# A nanobody against a YCII-related protein, mutation by mutation

Our target is a YCII-related domain-containing protein from Aeromicrobium endophyticum: MSLFMVQYAYSVGGEERQYVRPKHAGYLASLEESGALVLSGPYADGMGAVFLYRAVDREACESLVRADPFWQGGFVDEWSVREFLVGFGLPDETDRVVVPEGFVFEYPET

Our starting binder is this nanobody: QVQLQESGGGLVQAGGSLRLSCAASGTLDGIELMGWYRQAPGKEREFVATIDSVGRTLYADSVKGRFTISRDNAKNTVYLQMNSLKPEDTAVYYCAVRKSSPGYIRKITAYWGQGTQVTVSS

Predicted starting complex, target first:
């Protein structure tokens, strides 16, 4: 299992989303209950949202995104899916930090 | 670029049926979502129904059970079967196709038809 950070940028004119919001909320609640959704929330400006998914791979995460009623309704103008490595504020002890082979931490030279 | 050809609108009496069609042509790779939206005079555009590349559908509550969205992948065409039409269904109906760009950050480009008038008389 890996963590994936998903971000939406919403279309202008959020009135269309209101009719689908209860379905969206219900979908997310079911994923939270199953452990597939770690956290989510809208940005304070109302123009986007963030989702931290737990999935076996990127393809599985993208399937969760495509099943979201907000994505299904065509209200998302931009989306991204990026594997997320927890460095601080661990959401669960079973989550892992994956460091790619050959990765070197960069430190400031003084 | 995606070009959309809509057909099937018109005048119908309440309780009647219409079938809207929307044929897509041009550069069709990357299409993730096809659907229908409508706008009545003086109102905001309303989501009606969508269908994705694997056939998953979503309907607005106001049309669920009366409207059916479907697609013919060989023809790159989406249909909206509208049954039990009501005067409140009167609107311009727009076909929309959404393509996702590749990469980590995926921009969704929406292509819209010109709209087709549906008028339901009481």
């Amino acid at each position: 299992m890996s963590l994936f950070m998903v971000q939406y940028a919403y279309s202008v004119g959020g009135e269309e989303r209101q009719y689908v919001r209860p379905k969206h909320a219900g979908y997310l609640a079911s994923l939270e209950e199953s452990g597939a959704l770690v956290l989510s929330g809208p940005y304070a400006d109302g123009m986007g949202a963030v989702f931290l998914y737990r999935a076996v791979d990127r393809e599985a995460c993208e399937s969760l995104v495509r099943a979201d009623p907000f994505w299904q309704g065509g209200f998302v103008d931009e989306w991204s899916v990026r594997e997320f490595l927890v460095g601080f504020g661990l959401p669960d002890e079973t989550d892992r930090v994956v460091v790619p082979e050959g990765f070197v931490f960069e430190y400031p030279e003084t | 670029q995606v070009q959309l050809q809509e057909s099937g609108g018109g005048l119908v009496q309440a309780g009647g049926s219409l079938r809207l069609s929307c044929a897509a042509s041009g550069t069709l790779d990357g299409i993730e979502l096809m659907g229908w939206y409508r706008q009545a005079p003086g109102k905001e555009r309303e989501f009606v129904a969508t269908i994705d590349s694997v056939g998953r559908t979503l309907y607005a509550d106001s049309v669920k059970g009366r409207f059916t969205i479907s697609r013919d992948n060989a023809k790159n065409t989406v249909y909206l079967q509208m049954n039990s039409l009501k005067p409140e269904d009167t609107a311009v109906y727009y076909c929309a196709v959404r393509k996702s760009s590749p990469g980590y950050i995926r921009k969704i480009t929406a292509y819209w038809g010109q709209g087709t008038q549906v008028t339901v008389s009481s």

All the structures and binding outcomes you will meet here are computed, and none is measured. Residues are numbered sequentially along each chain, without an antibody numbering scheme.

Let's begin with the site. The target offers a helical surface that includes V20, K23, R66, W71 and Q72, a loop from G74 to V76, and a strand that includes D77, E78 and W79. The nanobody's CDR1, CDR2 and nearby framework cover the helical part, while CDR3 pairs with the strand, backbone to backbone.

Each trial mutates the best nanobody so far, which we call the parent, and is compared with it.

## Trial 1: E32F and I108L

According to the prediction, the E32F and I108L variant binds the target worse than the parent. In CDR1, E32 forms a salt bridge with the target's R66 and rests against its W71. Phenylalanine keeps the W71 contact but has no charge to offer R66. In CDR3, leucine at 108 reproduces isoleucine's contacts with the target's V76, D77 and W79, although the binder's S100 loses a hydrogen bond to W79. The missing salt bridge is a plausible cause, but the pair cannot be separated. We keep the parent.

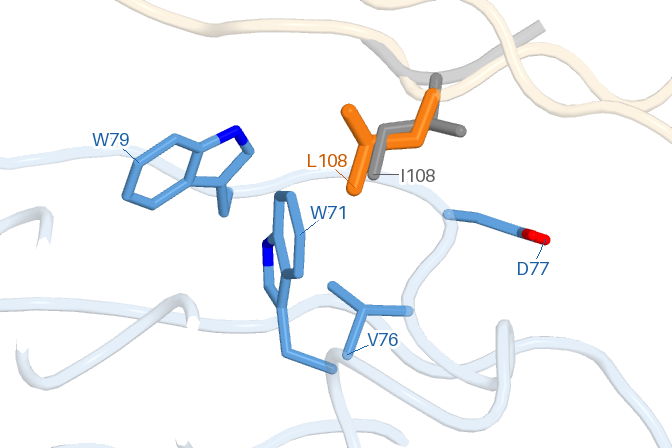
I108L beside target residues W71, V76, D77 and W79, with the old side chain gray, the new one orange and the target blue. Here and below, any dashes link polar atoms that lie close in one sampled model; the discussion ignores those that don't recur across predictions.

## Trial 2: Y59K and S100G

Consider Y59K with S100G. Predicted affinity is neither appreciably raised nor lowered. CDR2 position 59 only grazes the target's K23, whether it is tyrosine or lysine. Glycine at 100, in CDR3, gives up serine's hydrogen bond to the target's W79, so that bond seems to count for little. Neither mutation is kept.

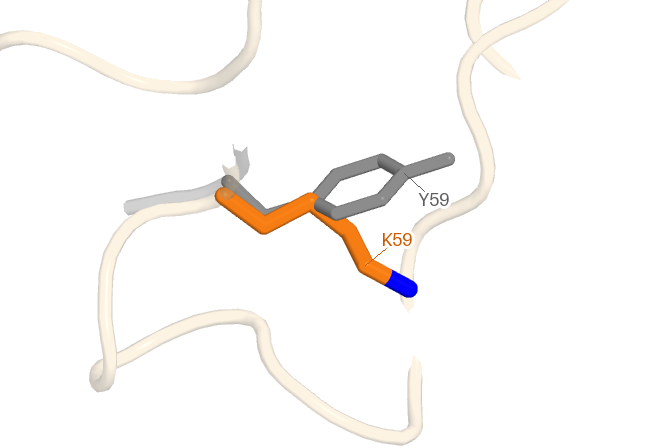
Y59K, with no target residue near enough to be drawn.

## Trial 3: E32T and K107R

Incorporating E32T and K107R is expected to reduce affinity. Arginine at 107, in CDR3, preserves lysine's packing and salt bridge with the target's E78. Threonine at 32 still touches the target's W71, but it is short and neutral, and the bridge to R66 goes. A ring and a small polar residue have now both lost that bridge in weaker designs, which suggests that the charge matters. The parent stays.

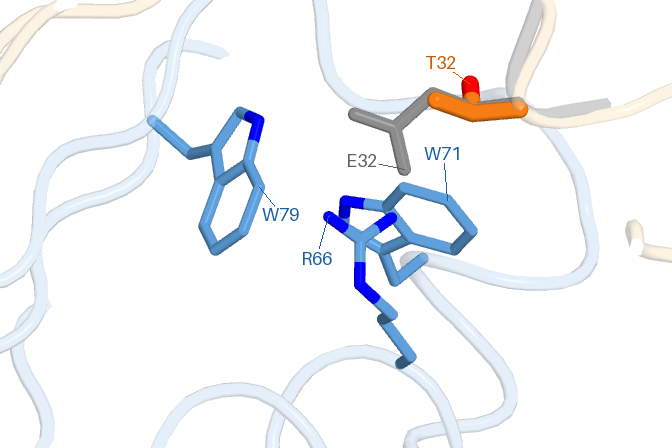
E32T with the target's R66, W71 and W79.

## Trial 4: L58Y and I105F

L58Y with I105F is worth a look, because it impairs modelled binding. Tyrosine at 58, in CDR2, meets the same target residues as leucine: V20, K23, P69 and Q72. At 105, in CDR3, isoleucine merely brushes the strand, whereas phenylalanine packs against the target's S80 and R82. The binder's R98 even gains a salt bridge to the target's D77. These contacts do not explain the decline, and we drop the pair.

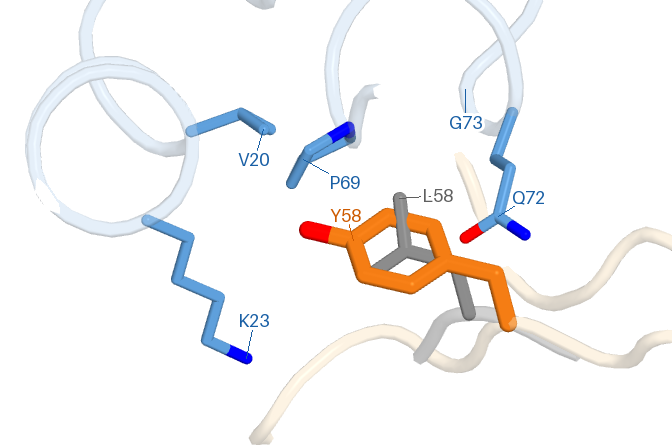
L58Y among the target's V20, K23, P69, Q72 and G73.

## Trial 5: R56Y and R98N

Predicted affinity after R56Y and R98N: reduced. R56, in CDR2, hydrogen-bonds to the backbone of the target's R66 and lies against A67 and Q72; tyrosine retains only Q72. R98, in CDR3, hydrogen-bonds to the backbone of the target's G74, which the shorter asparagine hardly reaches. With both changed together, we cannot assign the cost. Neither is kept.

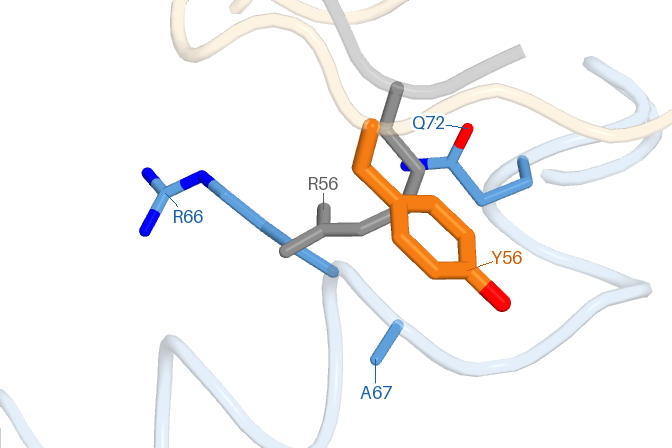
R56Y next to the target's R66, A67 and Q72.

## Trial 6: S100Y and R106H

According to the prediction, the S100Y and R106H variant binds about as well as the parent. Tyrosine at 100 exchanges a hydrogen bond to the target's W79 for packing against it. R106, in CDR3, has mixed surroundings: it bridges to the target's E62 but sits near the positive R66. Histidine removes that pairing of like charges, makes a hydrogen bond to E62 instead, and keeps the backbone pairing with W79. Gains and losses may cancel, and the parent stays.

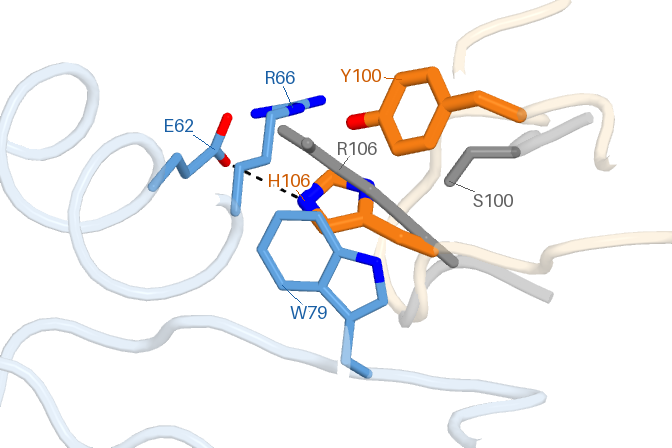
R106H and S100Y with the target's E62, R66 and W79.

## Trial 7: Y59E and R98K

Consider Y59E with R98K. Relative to the parent, predicted affinity is raised. Lysine at 98 does what arginine did, packing on the target's G74 and hydrogen-bonding to its backbone. The visible change is at 59, where the backbone now hydrogen-bonds to the target's K23. An acid near that lysine may also be favorable in a way that tyrosine and lysine were not, though neither mutation is isolated here. Both go into the new parent.

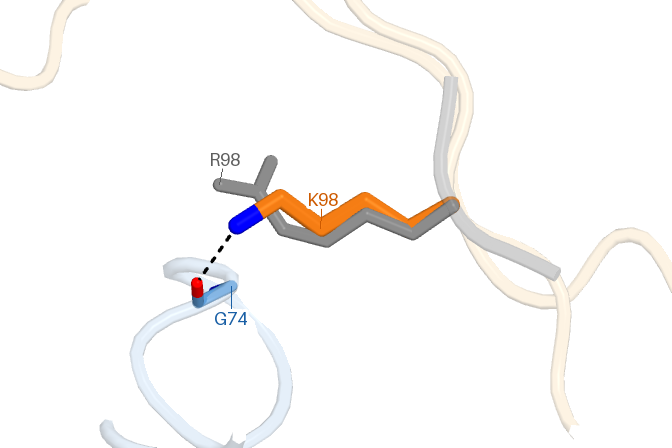
R98K beside the target's G74.

## Trial 8: Y104R and R106N

Incorporating Y104R and R106N is predicted to boost affinity. CDR3 position 104 has only glancing contact with the target before and after. Asparagine at 106 gives up the bridge to the target's E62 and removes the positive charge near R66. It keeps the packing and backbone pairing with W79, and adds a side-chain hydrogen bond to that residue's backbone. Histidine also relieved the charge without a net gain, so the added bond may be what distinguishes asparagine. Both mutations are carried forward.

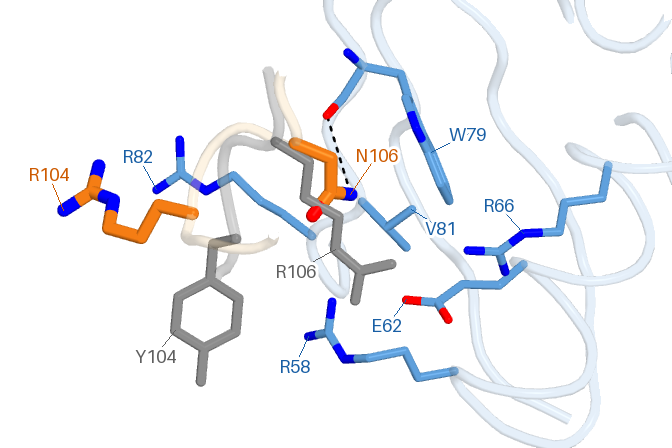
R106N and Y104R, with target residues including E62, R66, W79 and R82.

## Trial 9: K98R and R104Y

K98R with R104Y is worth a look, because it leaves predicted binding about where it was. This undoes half of each accepted pair. Arginine at 98 holds the target's G74 just as lysine does, and either residue at 104 only skims the target's S80. By inference, Y59E and R106N are the likelier sources of the earlier gains. The parent keeps K98 and R104.

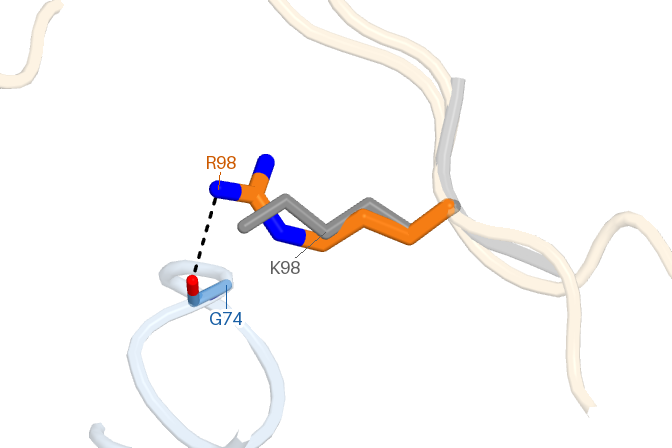
K98R beside the target's G74.

## Trial 10: D29S

Computed affinity after D29S: essentially unchanged. Neither aspartate nor serine at this CDR1 position makes lasting contact with the target, so removing the charge has little to act on. We keep D29.

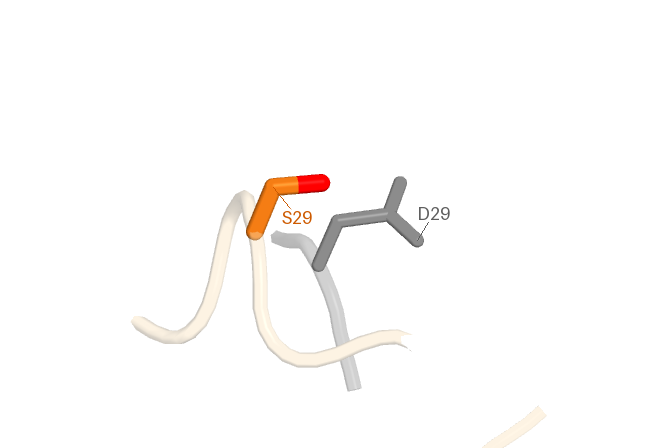
D29S, with no target residue close enough to appear.

## Trial 11: I108M

According to the prediction, the I108M variant binds better than the parent. Here we have a single mutation, so the credit is clear. Isoleucine packs on the target's D77 and W79 and pairs with the D77 backbone. Methionine does all this and also reaches the target's W71. Its long, unbranched side chain probably fits against the two tryptophans in a way that isoleucine and leucine do not. The binder's K98 also gains a salt bridge to the target's D77 and a hydrogen bond to the V76 backbone. M108 joins the parent.

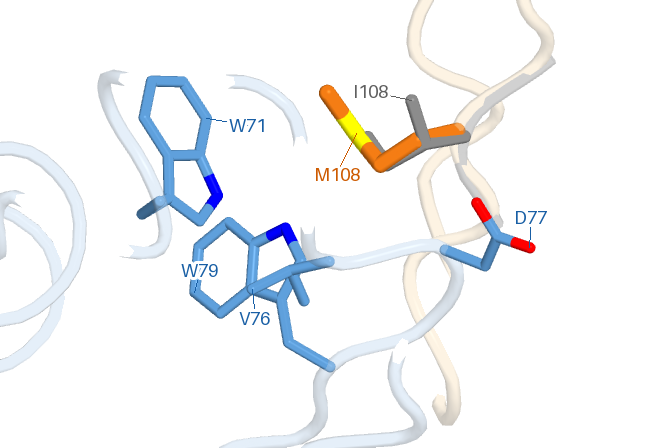
I108M with the target's W71, V76, D77 and W79.

## Trial 12: R56Y and R104N

Consider R56Y with R104N. Modelled affinity is lowered. Asparagine at 104 removes a positive charge from near the target's R82, which ought to be harmless, and makes no steady contact. Tyrosine at 56 again loses the target's R66 and A67, and the binder's K98 lets go of the V76 backbone. R56Y has now appeared in two weaker designs, which casts suspicion on it without isolating it. The parent stays.

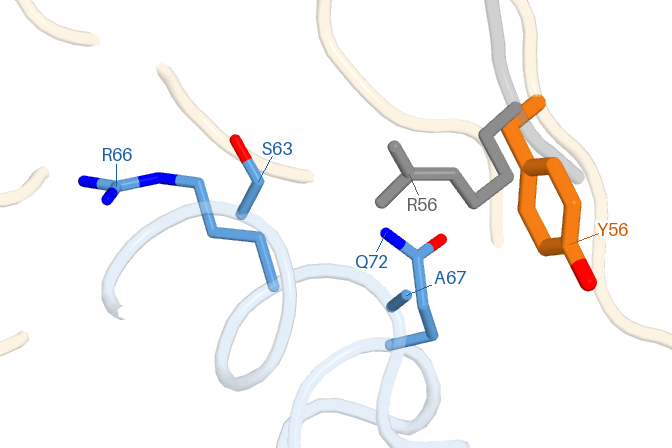
R56Y near the target's S63, R66, A67 and Q72.

## Trial 13: L33T and I105V

Incorporating L33T and I105V is expected to reduce affinity. In this parent, CDR1's L33 lies against the target's W71 and Q72; the smaller, more polar threonine touches only W71. Valine at 105 keeps isoleucine's contact with the target's E78, but the binder's K107 no longer packs there, and K98 loses its bond to the V76 backbone. Trimming both side chains may loosen the fit. Neither is kept.

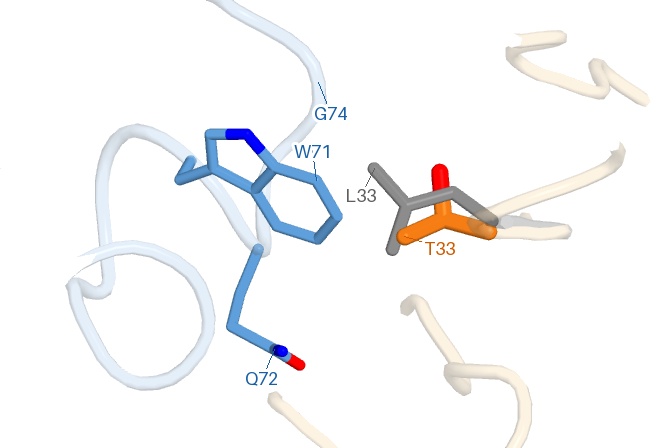
L33T with the target's W71, Q72 and G74.

## Trial 14: L33W and I105R

L33W with I105R is worth a look, because it severely impairs predicted binding. Tryptophan at 33 leaves the target's W71 and Q72 and lies over G73 and G74. Arginine at 105 loses the target's E78 and only grazes W79. The disruption spreads: the binder's F47, T50 and M108 lose packing on the target's F75, G73 and W79, respectively. A bulky ring may be prying the surfaces apart, although the arginine could contribute. We discard both.

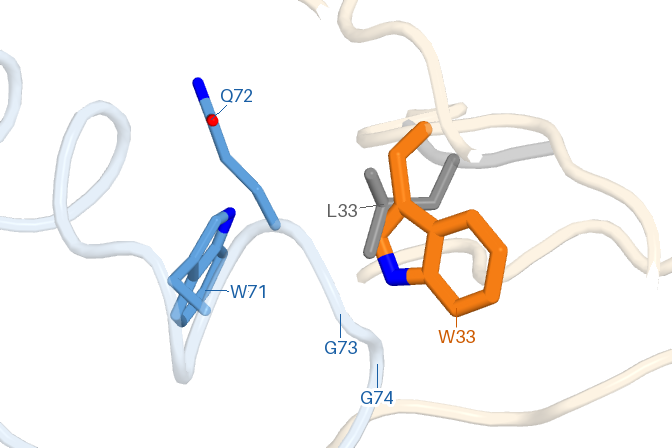
L33W with the target's W71, Q72, G73 and G74.

## Trial 15: R56T

Predicted affinity after R56T: about the same. Like tyrosine, threonine loses the target's R66 and A67 and keeps Q72. So the loss of arginine's contacts seems insufficient to explain the R56Y results; tyrosine's bulk or its partner mutations are likelier causes. R56 stays.

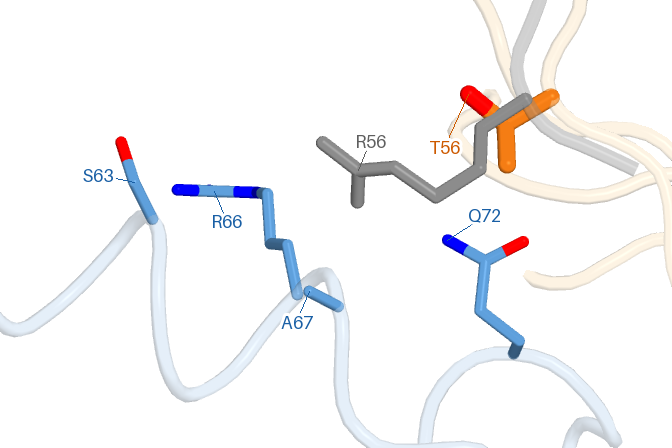
R56T near the target's S63, R66, A67 and Q72.

## Trial 16: E32Y and R56G

According to the prediction, the E32Y and R56G variant binds far worse than the parent. Tyrosine at 32 loses both the bridge to the target's R66 and the packing on W71, while glycine at 56 scarcely touches Q72. Neither position now holds R66. The binder's I31 moves against the target's W71 and W79, and K98 loses V76 and D77, suggesting a wider rearrangement. Losing E32 fits our earlier results, though glycine may also loosen CDR2. The parent stays.

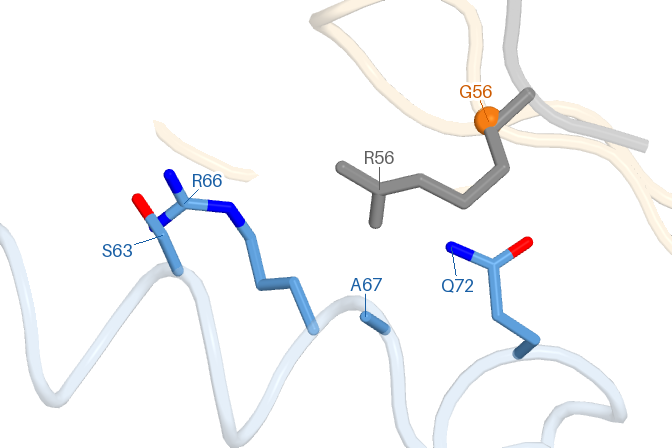
R56G near the target's S63, R66, A67 and Q72.

## Trial 17: R56N

Consider R56N alone. Predicted affinity is neither appreciably raised nor lowered. Asparagine gives up arginine's contacts with the target's R66 and A67 and only brushes Q72. As with threonine, a small polar residue seems sufficient here. We retain R56.

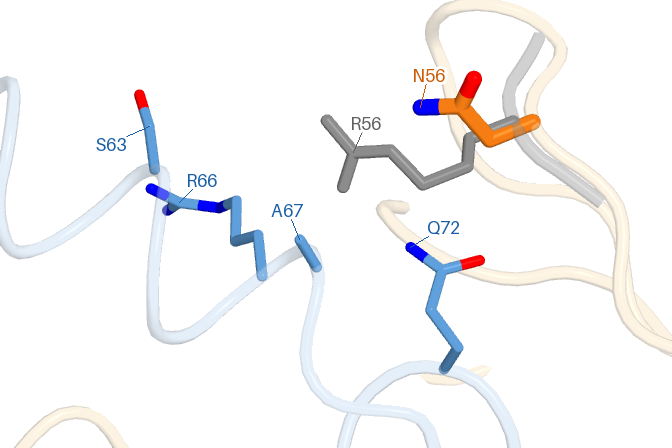
R56N near the target's S63, R66, A67 and Q72.

## Trial 18: K98N

Incorporating K98N is predicted to leave affinity about unchanged. Lysine bonds to the backbones of the target's G74 and V76 and bridges to D77, whereas asparagine just skims G74. Meanwhile, the binder's L58 gains packing on the target's V20. Lysine's bonds may barely repay the cost of taking a charged group out of water. This also points toward R56Y as the trouble in trial 5, albeit in a different parent. K98 stays.

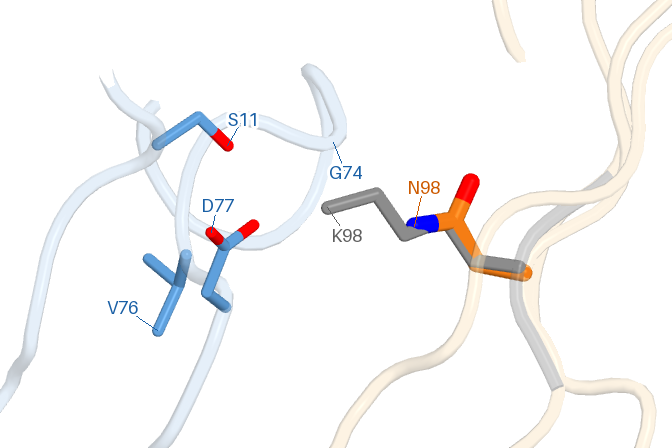
K98N with the target's S11, G74, V76 and D77.

## The final design

Our best design is the one from trial 11, carrying Y59E, R98K, Y104R, R106N and I108M. It is predicted to bind far better than the starting nanobody, and its interface is modelled with confidence.

Here is its sequence: QVQLQESGGGLVQAGGSLRLSCAASGTLDGIELMGWYRQAPGKEREFVATIDSVGRTLEADSVKGRFTISRDNAKNTVYLQMNSLKPEDTAVYYCAVKKSSPGRINKMTAYWGQGTQVTVSS

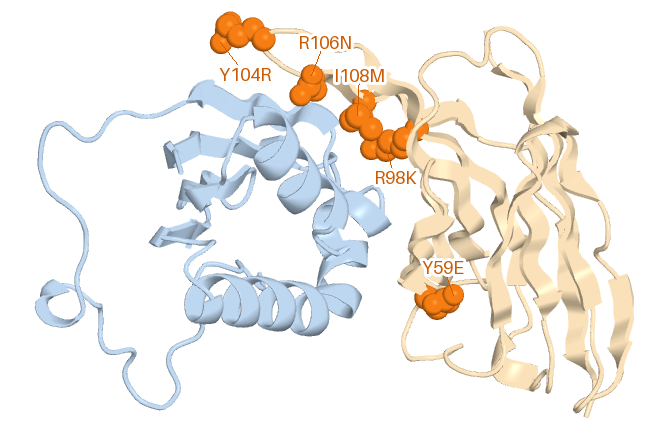
The whole final complex, with the target pale blue, the binder pale orange and the side chains that differ from the start as orange spheres.

## What this target wants

Along the target's strand, the predictions favor a CDR3 that pairs with the backbones of D77 and W79. They favor methionine at binder position 108, reaching both W71 and W79, and probably asparagine at 106, bonding to the W79 backbone.

On the helical surface, they favor an acid at binder position 32 facing the target's R66, a medium-sized hydrophobic residue at 33 against W71 and Q72, and probably an acid at 59 near K23. These preferences all come from paired mutations, so hold them more loosely. The binder's Y37, F47, T50, D52 and L58 also line the target's surface around Q72 and G73, and D61 bridges to K23, but none is tested alone.

Binder positions 29, 98, 100 and 104 appear tolerant, and 56 accepts small polar residues. The predictions argue against removing the charge at 32, shrinking or greatly enlarging 33, and placing tyrosine at 56. They also give no encouragement to glycine at 56, tyrosine at 58 or replacing I105, all of which appear only in pairs with weaker predicted binding.